# Shaping a nanobody against TerB

The target is the tellurite resistance protein TerB from Flavobacteriaceae. The site on it is formed by helices and their neighbouring loops, with lysines and threonines in one part and a cluster of glutamates in another.

Target sequence: MKSNENHWSKTELQIYILLLCANADSIETEEEMELIKSKTNMQTLKKLYNEYTGDSEDERLEKISKNLQFHDFTHMELMEFREEINEVFHADKKFTMMERNLDRILDNIIY

The binder is a nanobody of 123 residues, which starts as: QVQLQESGGGLVQAGGSLRLSCAASGRTSNLNSMGWFRQAPGKEREFVTAILWDGDSTNYADSVKGRFTISRDNAKNTAYLQMNSLKPEDTAVYYCAGTGLLINTSEKFYRYWGQGTQVTVSS

Predicted structure:
Amino acid sequence: MKSNENHWSKTELQIYILLLCANADSIETEEEMELIKSKTNMQTLKKLYNEYTGDSEDERLEKISKNLQFHDFTHMELMEFREEINEVFHADKKFTMMERNLDRILDNIIY
Amino acid sequence: QVQLQESGGGLVQAGGSLRLSCAASGRTSNLNSMGWFRQAPGKEREFVTAILWDGDSTNYADSVKGRFTISRDNAKNTAYLQMNSLKPEDTAVYYCAGTGLLINTSEKFYRYWGQGTQVTVSS
């Protein structure tokens, strides 16, 4: 069976997760998108946005989990990444169910 | 894990140019972004610029846009800061910084730091 285990770069993984956060309630805002744009380039953002819109919710979480485990993030880097995720969640919205799902994924990798 | 070493600092006259280098060694797979912060005497350390390690995405502080250019050489694991049209207010210790995260202007997201190199711009 040909594996569809395409691996994102660390940049792509982080952008994909931030896009998930920005769209957690199906309403992306100018503040969230400007924050994400400040972290990367439009070419990469456009590529990941297109992939994101084509994925189901289950596919998104599965891809994130696999790519987080593939990359050699240290425990501290994952904790710092939580702070970056929180930056996007707090730009213009409150705690969501998607934030809980991401926290569970990160906890499973850390612990 | 990751060691960063700056070089290229020194004394230069106003209007002059200087090129800083930051060589990364160790577990460079842990790097996703590299950048520069600076600290003038009596001031807090401030963001200057950063670049994504596997792309050419960049971010510049307003005070240096159009004068400074960050670039990278993947083969050498080295980032460069080309500083043109230098002004006395650019005088500072310049720190190379690295992170496994995306570009950020806040220093709290940068795990790896060099020891700093002095840049002095005389009038």
């Amino acid at each position: 069976m040909k594996s569809n285990e395409n691996h994102w770069s660390k940049t792509e993984l982080q952008i994909y997760i931030l896009l998930l956060c920005a769209n957690a309630d199906s309403i992306e805002t100018e503040e969230e998108m400007e924050l994400i744009k400040s972290k990367t380039n439009m070419q990469t953002l456009k590529k990941l946005y297109n992939e994101y819109t084509g994925d189901s919710e289950d596919e998104r979480l599965e891809k994130i989990s696999k790519n987080l485990q593939f990359h050699d993030f240290t425990h501290m880097e994952l904790m710092e990444f939580r702070e970056e995720i929180n930056e996007v969640f707090h730009a213009d919205k409150k705690f969501t169910m998607m934030e809980r799902n991401l926290d569970r994924i990160l906890d499973n990798i850390i612990y | 894990q990751v060691q960063l070493q700056e070089s290229g600092g020194g004394l230069v006259q106003a209007g002059g140019s200087l090129r800083l280098s930051c060589a990364a060694s160790g577990r460079t797979s842990n790097l996703n972004s590299m950048g520069w912060f600076r600290q003038a005497p009596g001031k807090e350390r401030e963001f200057v610029t950063a670049i994504l390690w596997d792309g050419d995405s960049t971010n510049y502080a307003d005070s240096v846009k159009g004068r400074f250019t960050i670039s990278r050489d993947n083969a050498k694991n080295t980032a460069y800061l080309q500083m043109n049209s230098l002004k006395p207010e650019d005088t500072a210790v310049y720190y190379c910084a690295g992170t496994g995260l995306l570009i950020n202007t806040s220093e709290k997201f940068y795990r790896y730091w060099g020891q700093g190199t002095q840049v002095t711009v005389s009038s």

All structures and binding effects described here come from computation, and none has been measured. Residues are numbered sequentially along each chain, not by an antibody scheme. Each trial makes one mutation in the current lead, the best nanobody so far, and is compared with it.

## First contacts of CDR1 and CDR3

In the binder's CDR1, S29 makes a backbone hydrogen bond with target K10. What does S29→M do? The modelled interaction gets weaker. The variant cannot be placed on the target with confidence, so there are no reliable contacts to explain the loss.

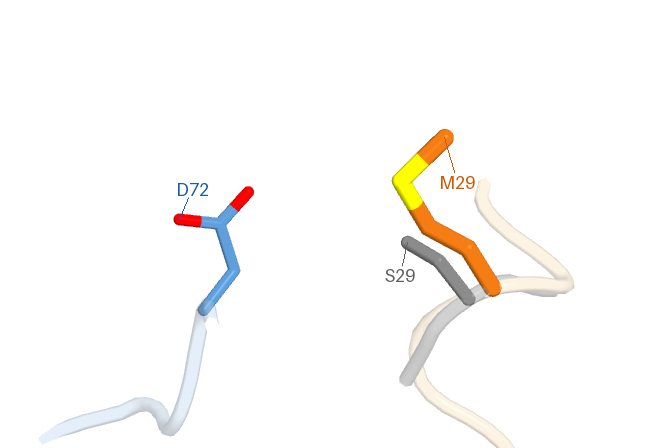
S29→M beside target D72, with the old side chain in gray, the new one in orange and the target in blue. The close-ups each come from a single predicted structure, whose polar contacts are dashed; the text goes by what most predictions agree on, which may be fewer bonds.

L101 in CDR3 rests against target E80, F81 and E84. With those acids nearby, how does L101→R fare? Predicted affinity decreases sharply, and no dependable pose emerges. Leucine probably fits against the aromatic ring and the hydrocarbon stems of the glutamates in a way that arginine cannot, despite its complementary charge.

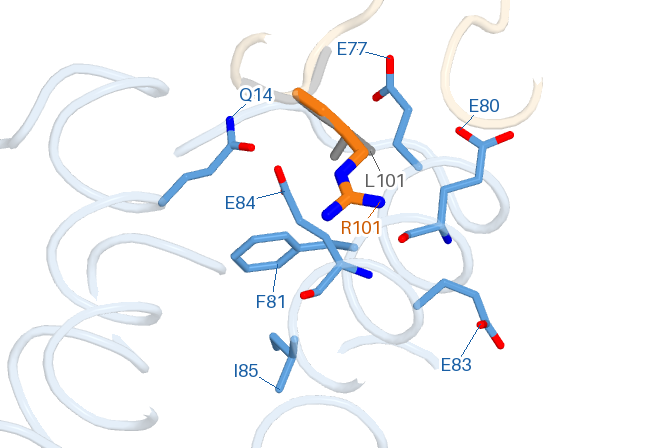
L101→R, laid onto the earlier design's pose, among target residues including E77, E80, F81 and E84.

Nearby, the binder's I103 lies against target K39. What follows when I103→G removes its side chain? The result is a far poorer predicted binder, with an uncertain placement. Glycine offers less packing surface and frees the backbone, and either change could unsettle CDR3.

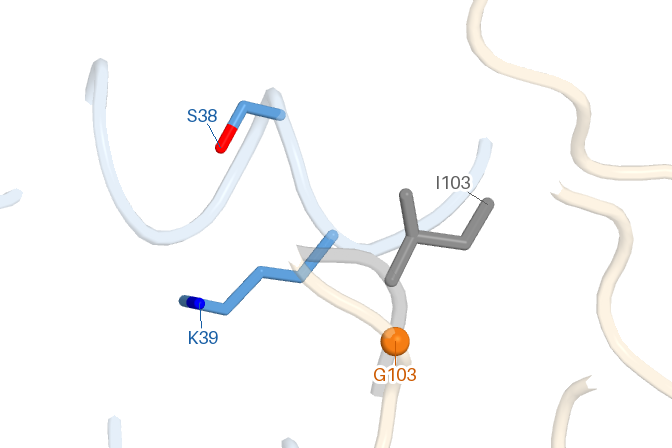
I103→G next to target S38 and K39.

Back in CDR1, N32 hydrogen-bonds to target T11. What about N32→D, which keeps the shape and adds a negative charge? The predicted effect is strongly negative. No trustworthy pose is available, but aspartate lacks the hydrogen-bond donor of asparagine, which this position may need.

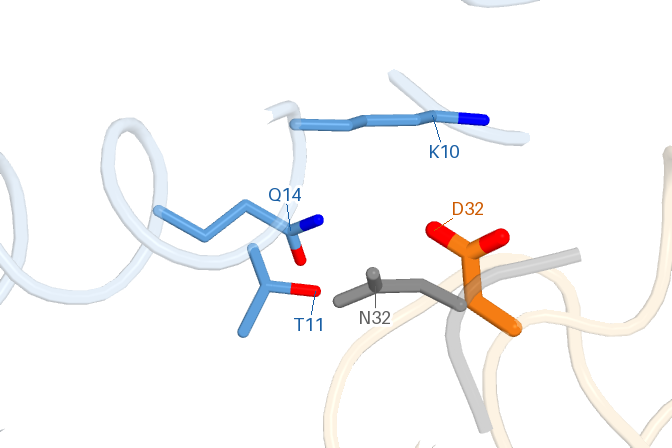
N32→D with target K10, T11 and Q14.

## CDR2 beside target S9

The binder's D54 forms a hydrogen bond with target S9. How does D54→H compare? The variant is expected to be a weaker binder, and its position on the target is unresolved. Histidine can also hydrogen-bond, but its ring may fit less well than a small carboxylate.

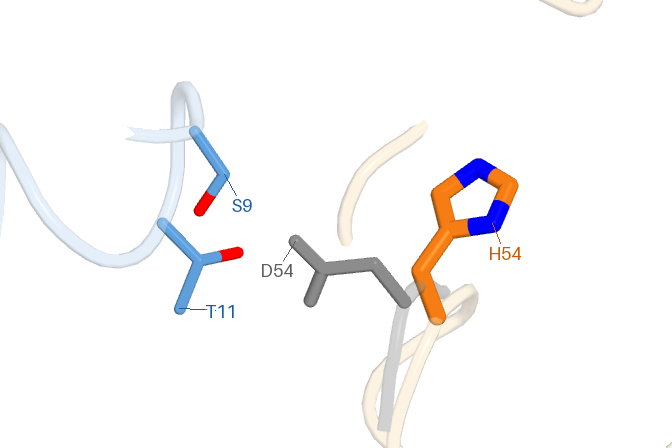
D54→H near target S9 and T11.

And if D54→L replaces that same partner of target S9 with a hydrocarbon? The modelled interaction gets much weaker, again without a reliable pose. Together, the two substitutions suggest that polarity matters here, since leucine gives it up entirely and loses more. The starting design is still the current lead.

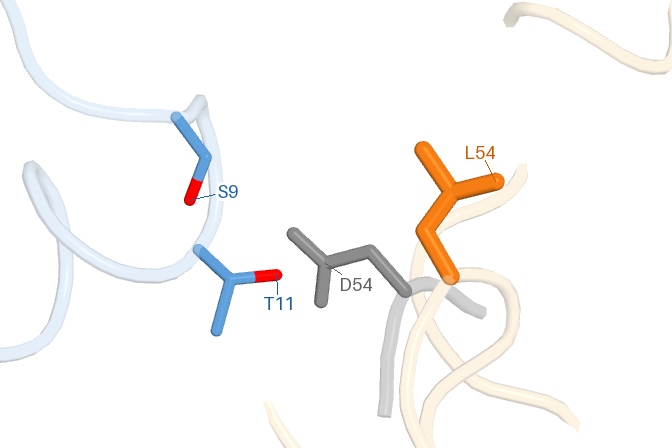
D54→L near target S9 and T11.

## CDR3 along the acidic helix

F109 of the binder packs against target E83 and E84. What does one added hydroxyl do, in F109→Y? Predicted affinity increases, and this variant becomes the current lead. Y109 stays against target E84 and hydrogen-bonds to E87, so a polar group plausibly suits this acidic surface. Elsewhere, binder G100 gains a backbone hydrogen bond with target E77 and binder L101 settles against that same glutamate, while binder L52 loses its packing with target T40.

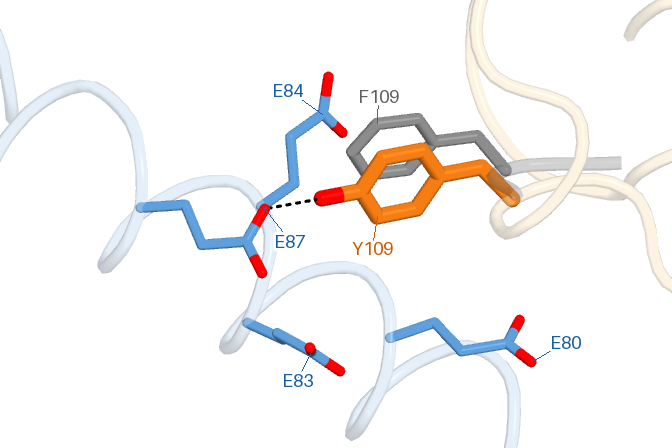
F109→Y facing target E80, E83, E84 and E87.

The binder's Y112 only grazes target T74 and E77. Does Y112→H make a difference? It gives a poorer predicted binder. Histidine holds no lasting contact with the target, though such light contacts hardly explain the loss. The tyrosine may help support the loop itself.

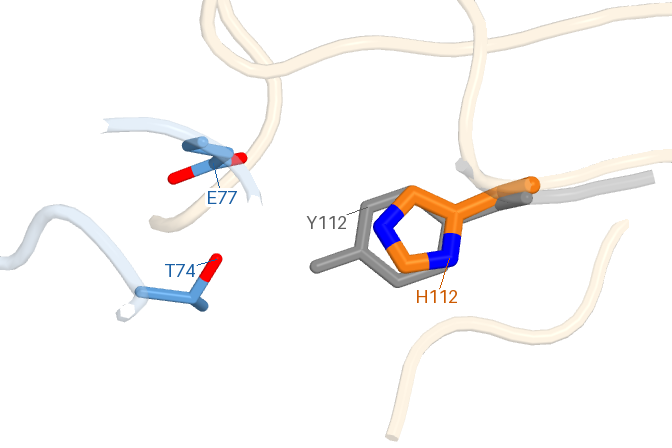
Y112→H near target T74 and E77.

In the current lead, N104 hydrogen-bonds to target E84. What comes of N104→L, a nonpolar residue of similar size? Predicted affinity decreases steeply, and the complex has no convincing arrangement. A likely reason is that leucine cannot donate a side-chain hydrogen bond to the neighbouring carboxylate.

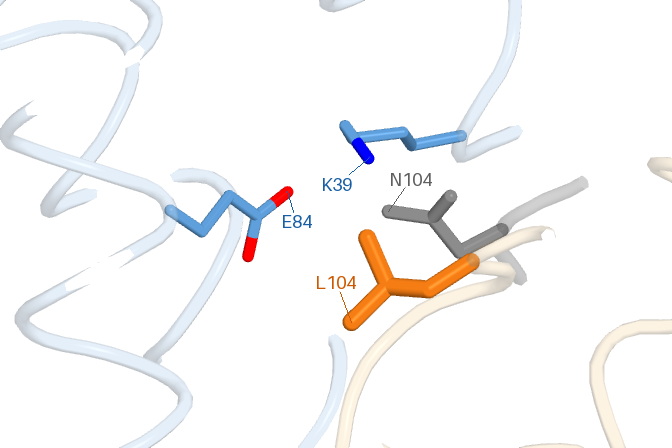
N104→L with target K39 and E84.

## CDR1 and CDR2 around target K10 and T11

N30 in CDR1 has a backbone hydrogen bond with target K10. How does an acid fare near that lysine, in N30→D? The predicted effect is negative. D30 merely brushes target K10 and E77, and the hydrogen bond is gone. Repulsion from nearby target acids may outweigh any attraction to the lysine.

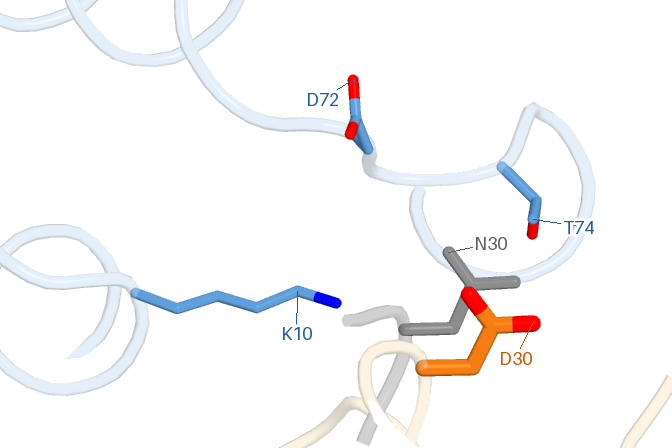
N30→D with target K10, D72 and T74.

G55 in CDR2 has no consistent contact with the target. What happens when G55→Q gives it a side chain? The modelled interaction gets stronger, and Q55 joins Y109 in the current lead. The glutamine hydrogen-bonds to target T40, N41 and T44, as well as to the backbone of N41. It seems long enough to reach an unused polar patch, where its amide can both donate and accept.

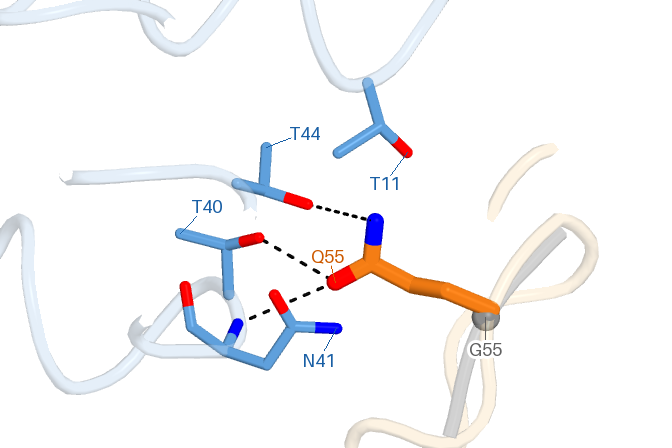
G55→Q with target T11, T40, N41 and T44.

L31 in CDR1 likewise makes no persistent contact with the target. What does L31→E bring? This variant is expected to be a much weaker binder, and it has no well-defined pose. Target contacts do not explain this. Leucine may anchor CDR1 against the body of the nanobody, a job for which a charged residue is poorly suited.

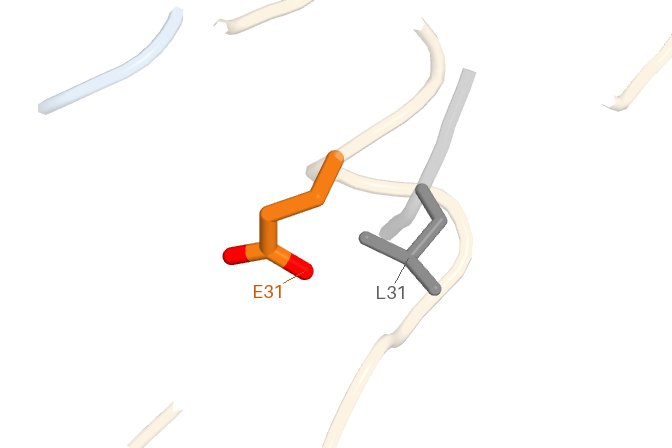
L31→E, with no target residue close enough to be drawn.

The binder's N32 now leans on target K10 while hydrogen-bonding to T11. How does N32→D behave with Q55 and Y109 present? Once more, the predicted effect is strongly negative. D32 remains against target K10 but loses the bond to T11, which fits the idea that the amide is needed. Other hydrogen bonds go too: binder N30 with target K10, binder D54 with target S9, and binder Q55 with the side chain of target N41. New contacts from binder Q55, G100 and L101 apparently do not compensate.

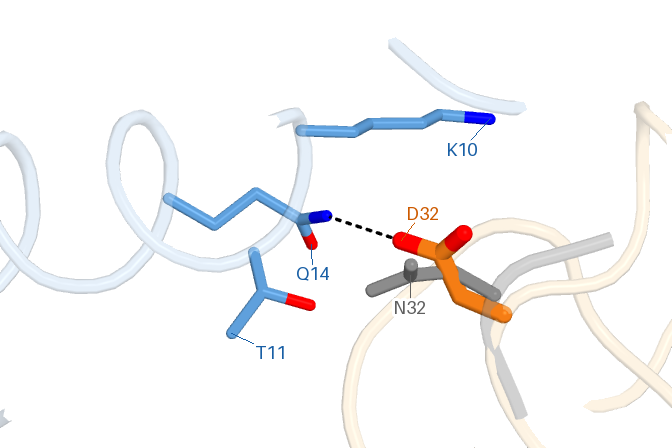
N32→D in the updated design, with target K10, T11 and Q14.

## CDR3 beside target E84 and E87

The binder's Y109 sits against target E84 and hydrogen-bonds to E87. What if Y109→N trades the ring for a small amide? Predicted affinity is about unchanged, and the current lead keeps tyrosine. N109 only skims target E80 and E84, while binder L101 shifts its packing from target E80 to F73. The bond to target E87 thus looks dispensable. Perhaps the earlier gain reflects polarity, which tyrosine and asparagine share and phenylalanine lacks.

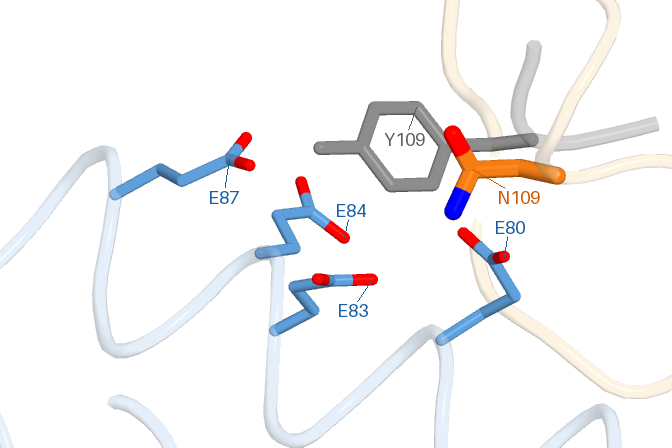
Y109→N facing target E80, E83, E84 and E87.

## CDR2 against target K39 to N41

S57 of the binder touches target T40 and hydrogen-bonds to the backbone of N41. How does S57→I turn out? It yields a better predicted binder and is carried into the current lead. Isoleucine spreads across target K39, T40 and N41, and binder L101 gains contact with target F73. The broader packing seems to outweigh the loss of both the serine's hydrogen bond and the one between binder D54 and target S9. D54 now bonds to target T11, so its value may not depend on one particular partner.

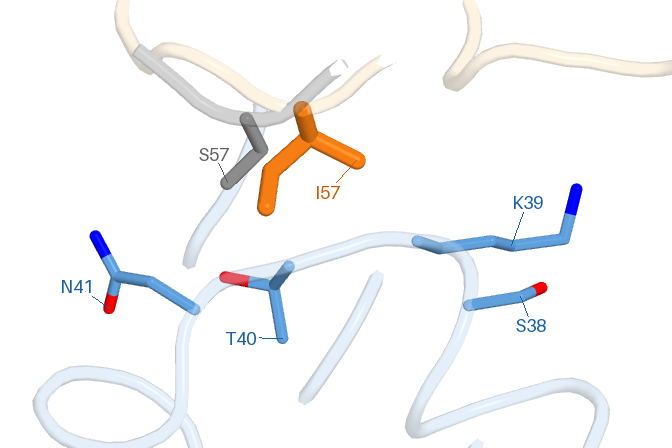
S57→I alongside target S38, K39, T40 and N41.

The binder's L52 makes only glancing contact with target T11 and K39. What does a polar group do here, in L52→N? The modelled interaction gets weaker. N52 forms a hydrogen bond to the backbone of target K39, but binder Q55 loses its bonds to both the side chain and the backbone of target N41. The new bond may pull CDR2 away from a better arrangement.

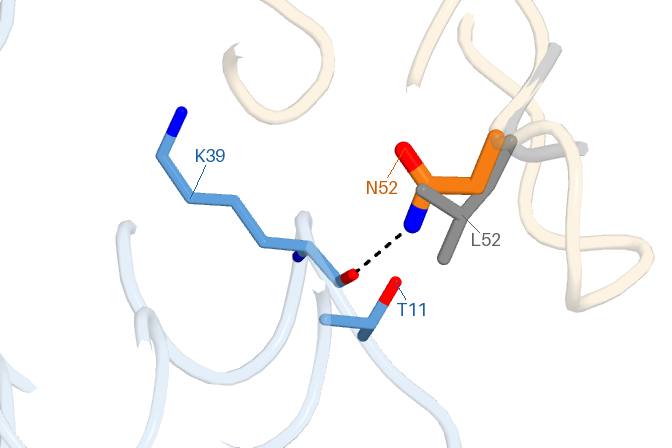
L52→N with target T11 and K39.

L52→Q puts a longer amide in place of that lightly touching leucine. Does the extra reach change the answer? Predicted affinity decreases here too. Q52 also bonds to the backbone of target K39, while binder Q55 loses its bond to the side chain of target N41 and binder K108 loses its salt bridge with target E83. Both amides appear to buy a local bond at the expense of others, and leucine stays.

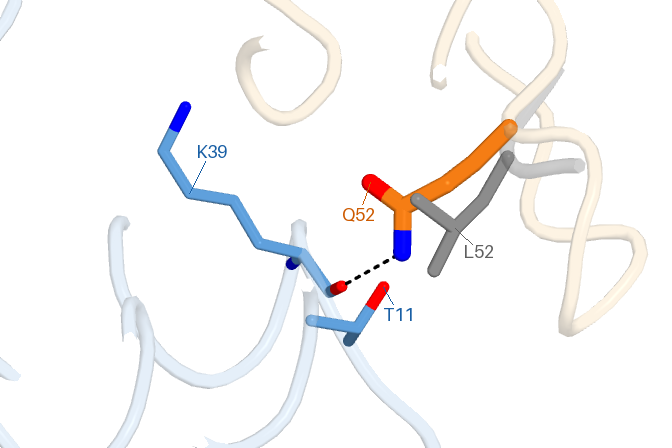
L52→Q with target T11 and K39.

## CDR1 beside target D72

In the current lead, S29 hydrogen-bonds to target D72. What is the effect of S29→L? The predicted effect is roughly neutral, and serine is retained. Leucine gives up that bond and just reaches target K10, and the salt bridge between binder K108 and target E83 disappears. The contacts do not explain why leucine is tolerated when methionine is not, and the two trials start from different leads.

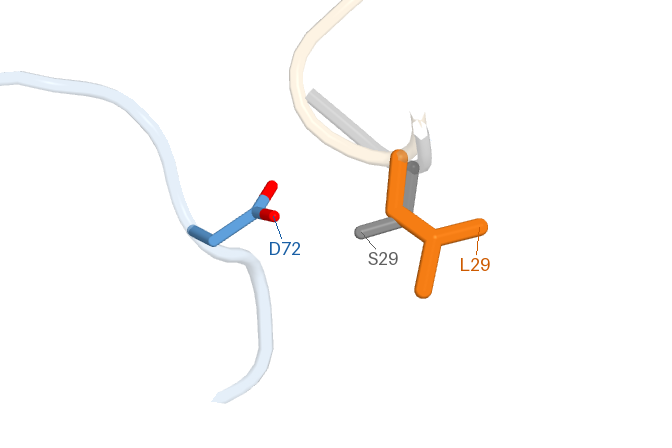
S29→L beside target D72.

## The interface as a whole

The best design overall carries F109→Y, G55→Q and S57→I. It is expected to be a much stronger binder than the starting nanobody, although confidence in its modelled interface is only moderate.

Final sequence: QVQLQESGGGLVQAGGSLRLSCAASGRTSNLNSMGWFRQAPGKEREFVTAILWDQDITNYADSVKGRFTISRDNAKNTAYLQMNSLKPEDTAVYYCAGTGLLINTSEKYYRYWGQGTQVTVSS

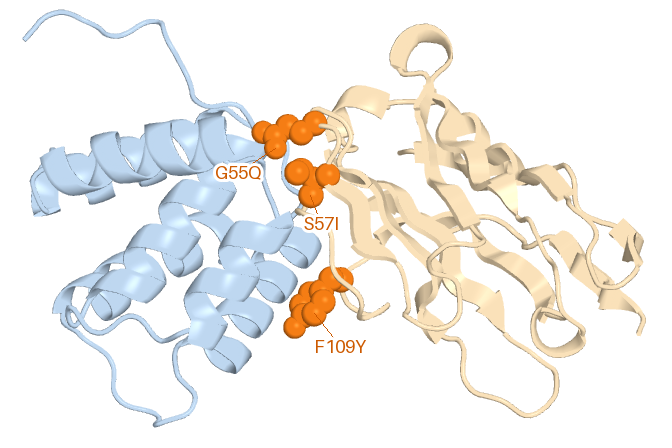
The final complex, with the target in pale blue, the binder in pale orange and the side chains that differ from the start as orange spheres.

So what does TerB want from a binder? In CDR3, the predictions favor a hydrophobic centre. Binder L101 lies against target F73, E77, E80 and F81, and I103 sits by target K39. Between them, binder L102 covers target T11, Q14, I15 and K39, though no trial tests it. Toward the target's glutamates, the predictions favor polar residues, with an amide at binder position 104 and tyrosine or asparagine at 109. Binder K108 and R111, also untested, supply salt bridges.

In CDR2, they favor leucine at 52, aspartate at 54, a glutamine at 55 that reaches target T40, N41 and T44, and an isoleucine at 57 that covers target K39 to N41. In CDR1, they favor neutral asparagines at 30 and 32 beside target K10 and T11, with binder L31 kept despite its lack of direct contact.

The changes to avoid, by these predictions, are acids at binder positions 30 to 32, arginine at 101, glycine at 103, leucine at 54 or 104, histidine at 54 or 112, amides at 52 and methionine at 29. A new hydrogen bond or a complementary charge appears useful only when the surrounding interface can accommodate it.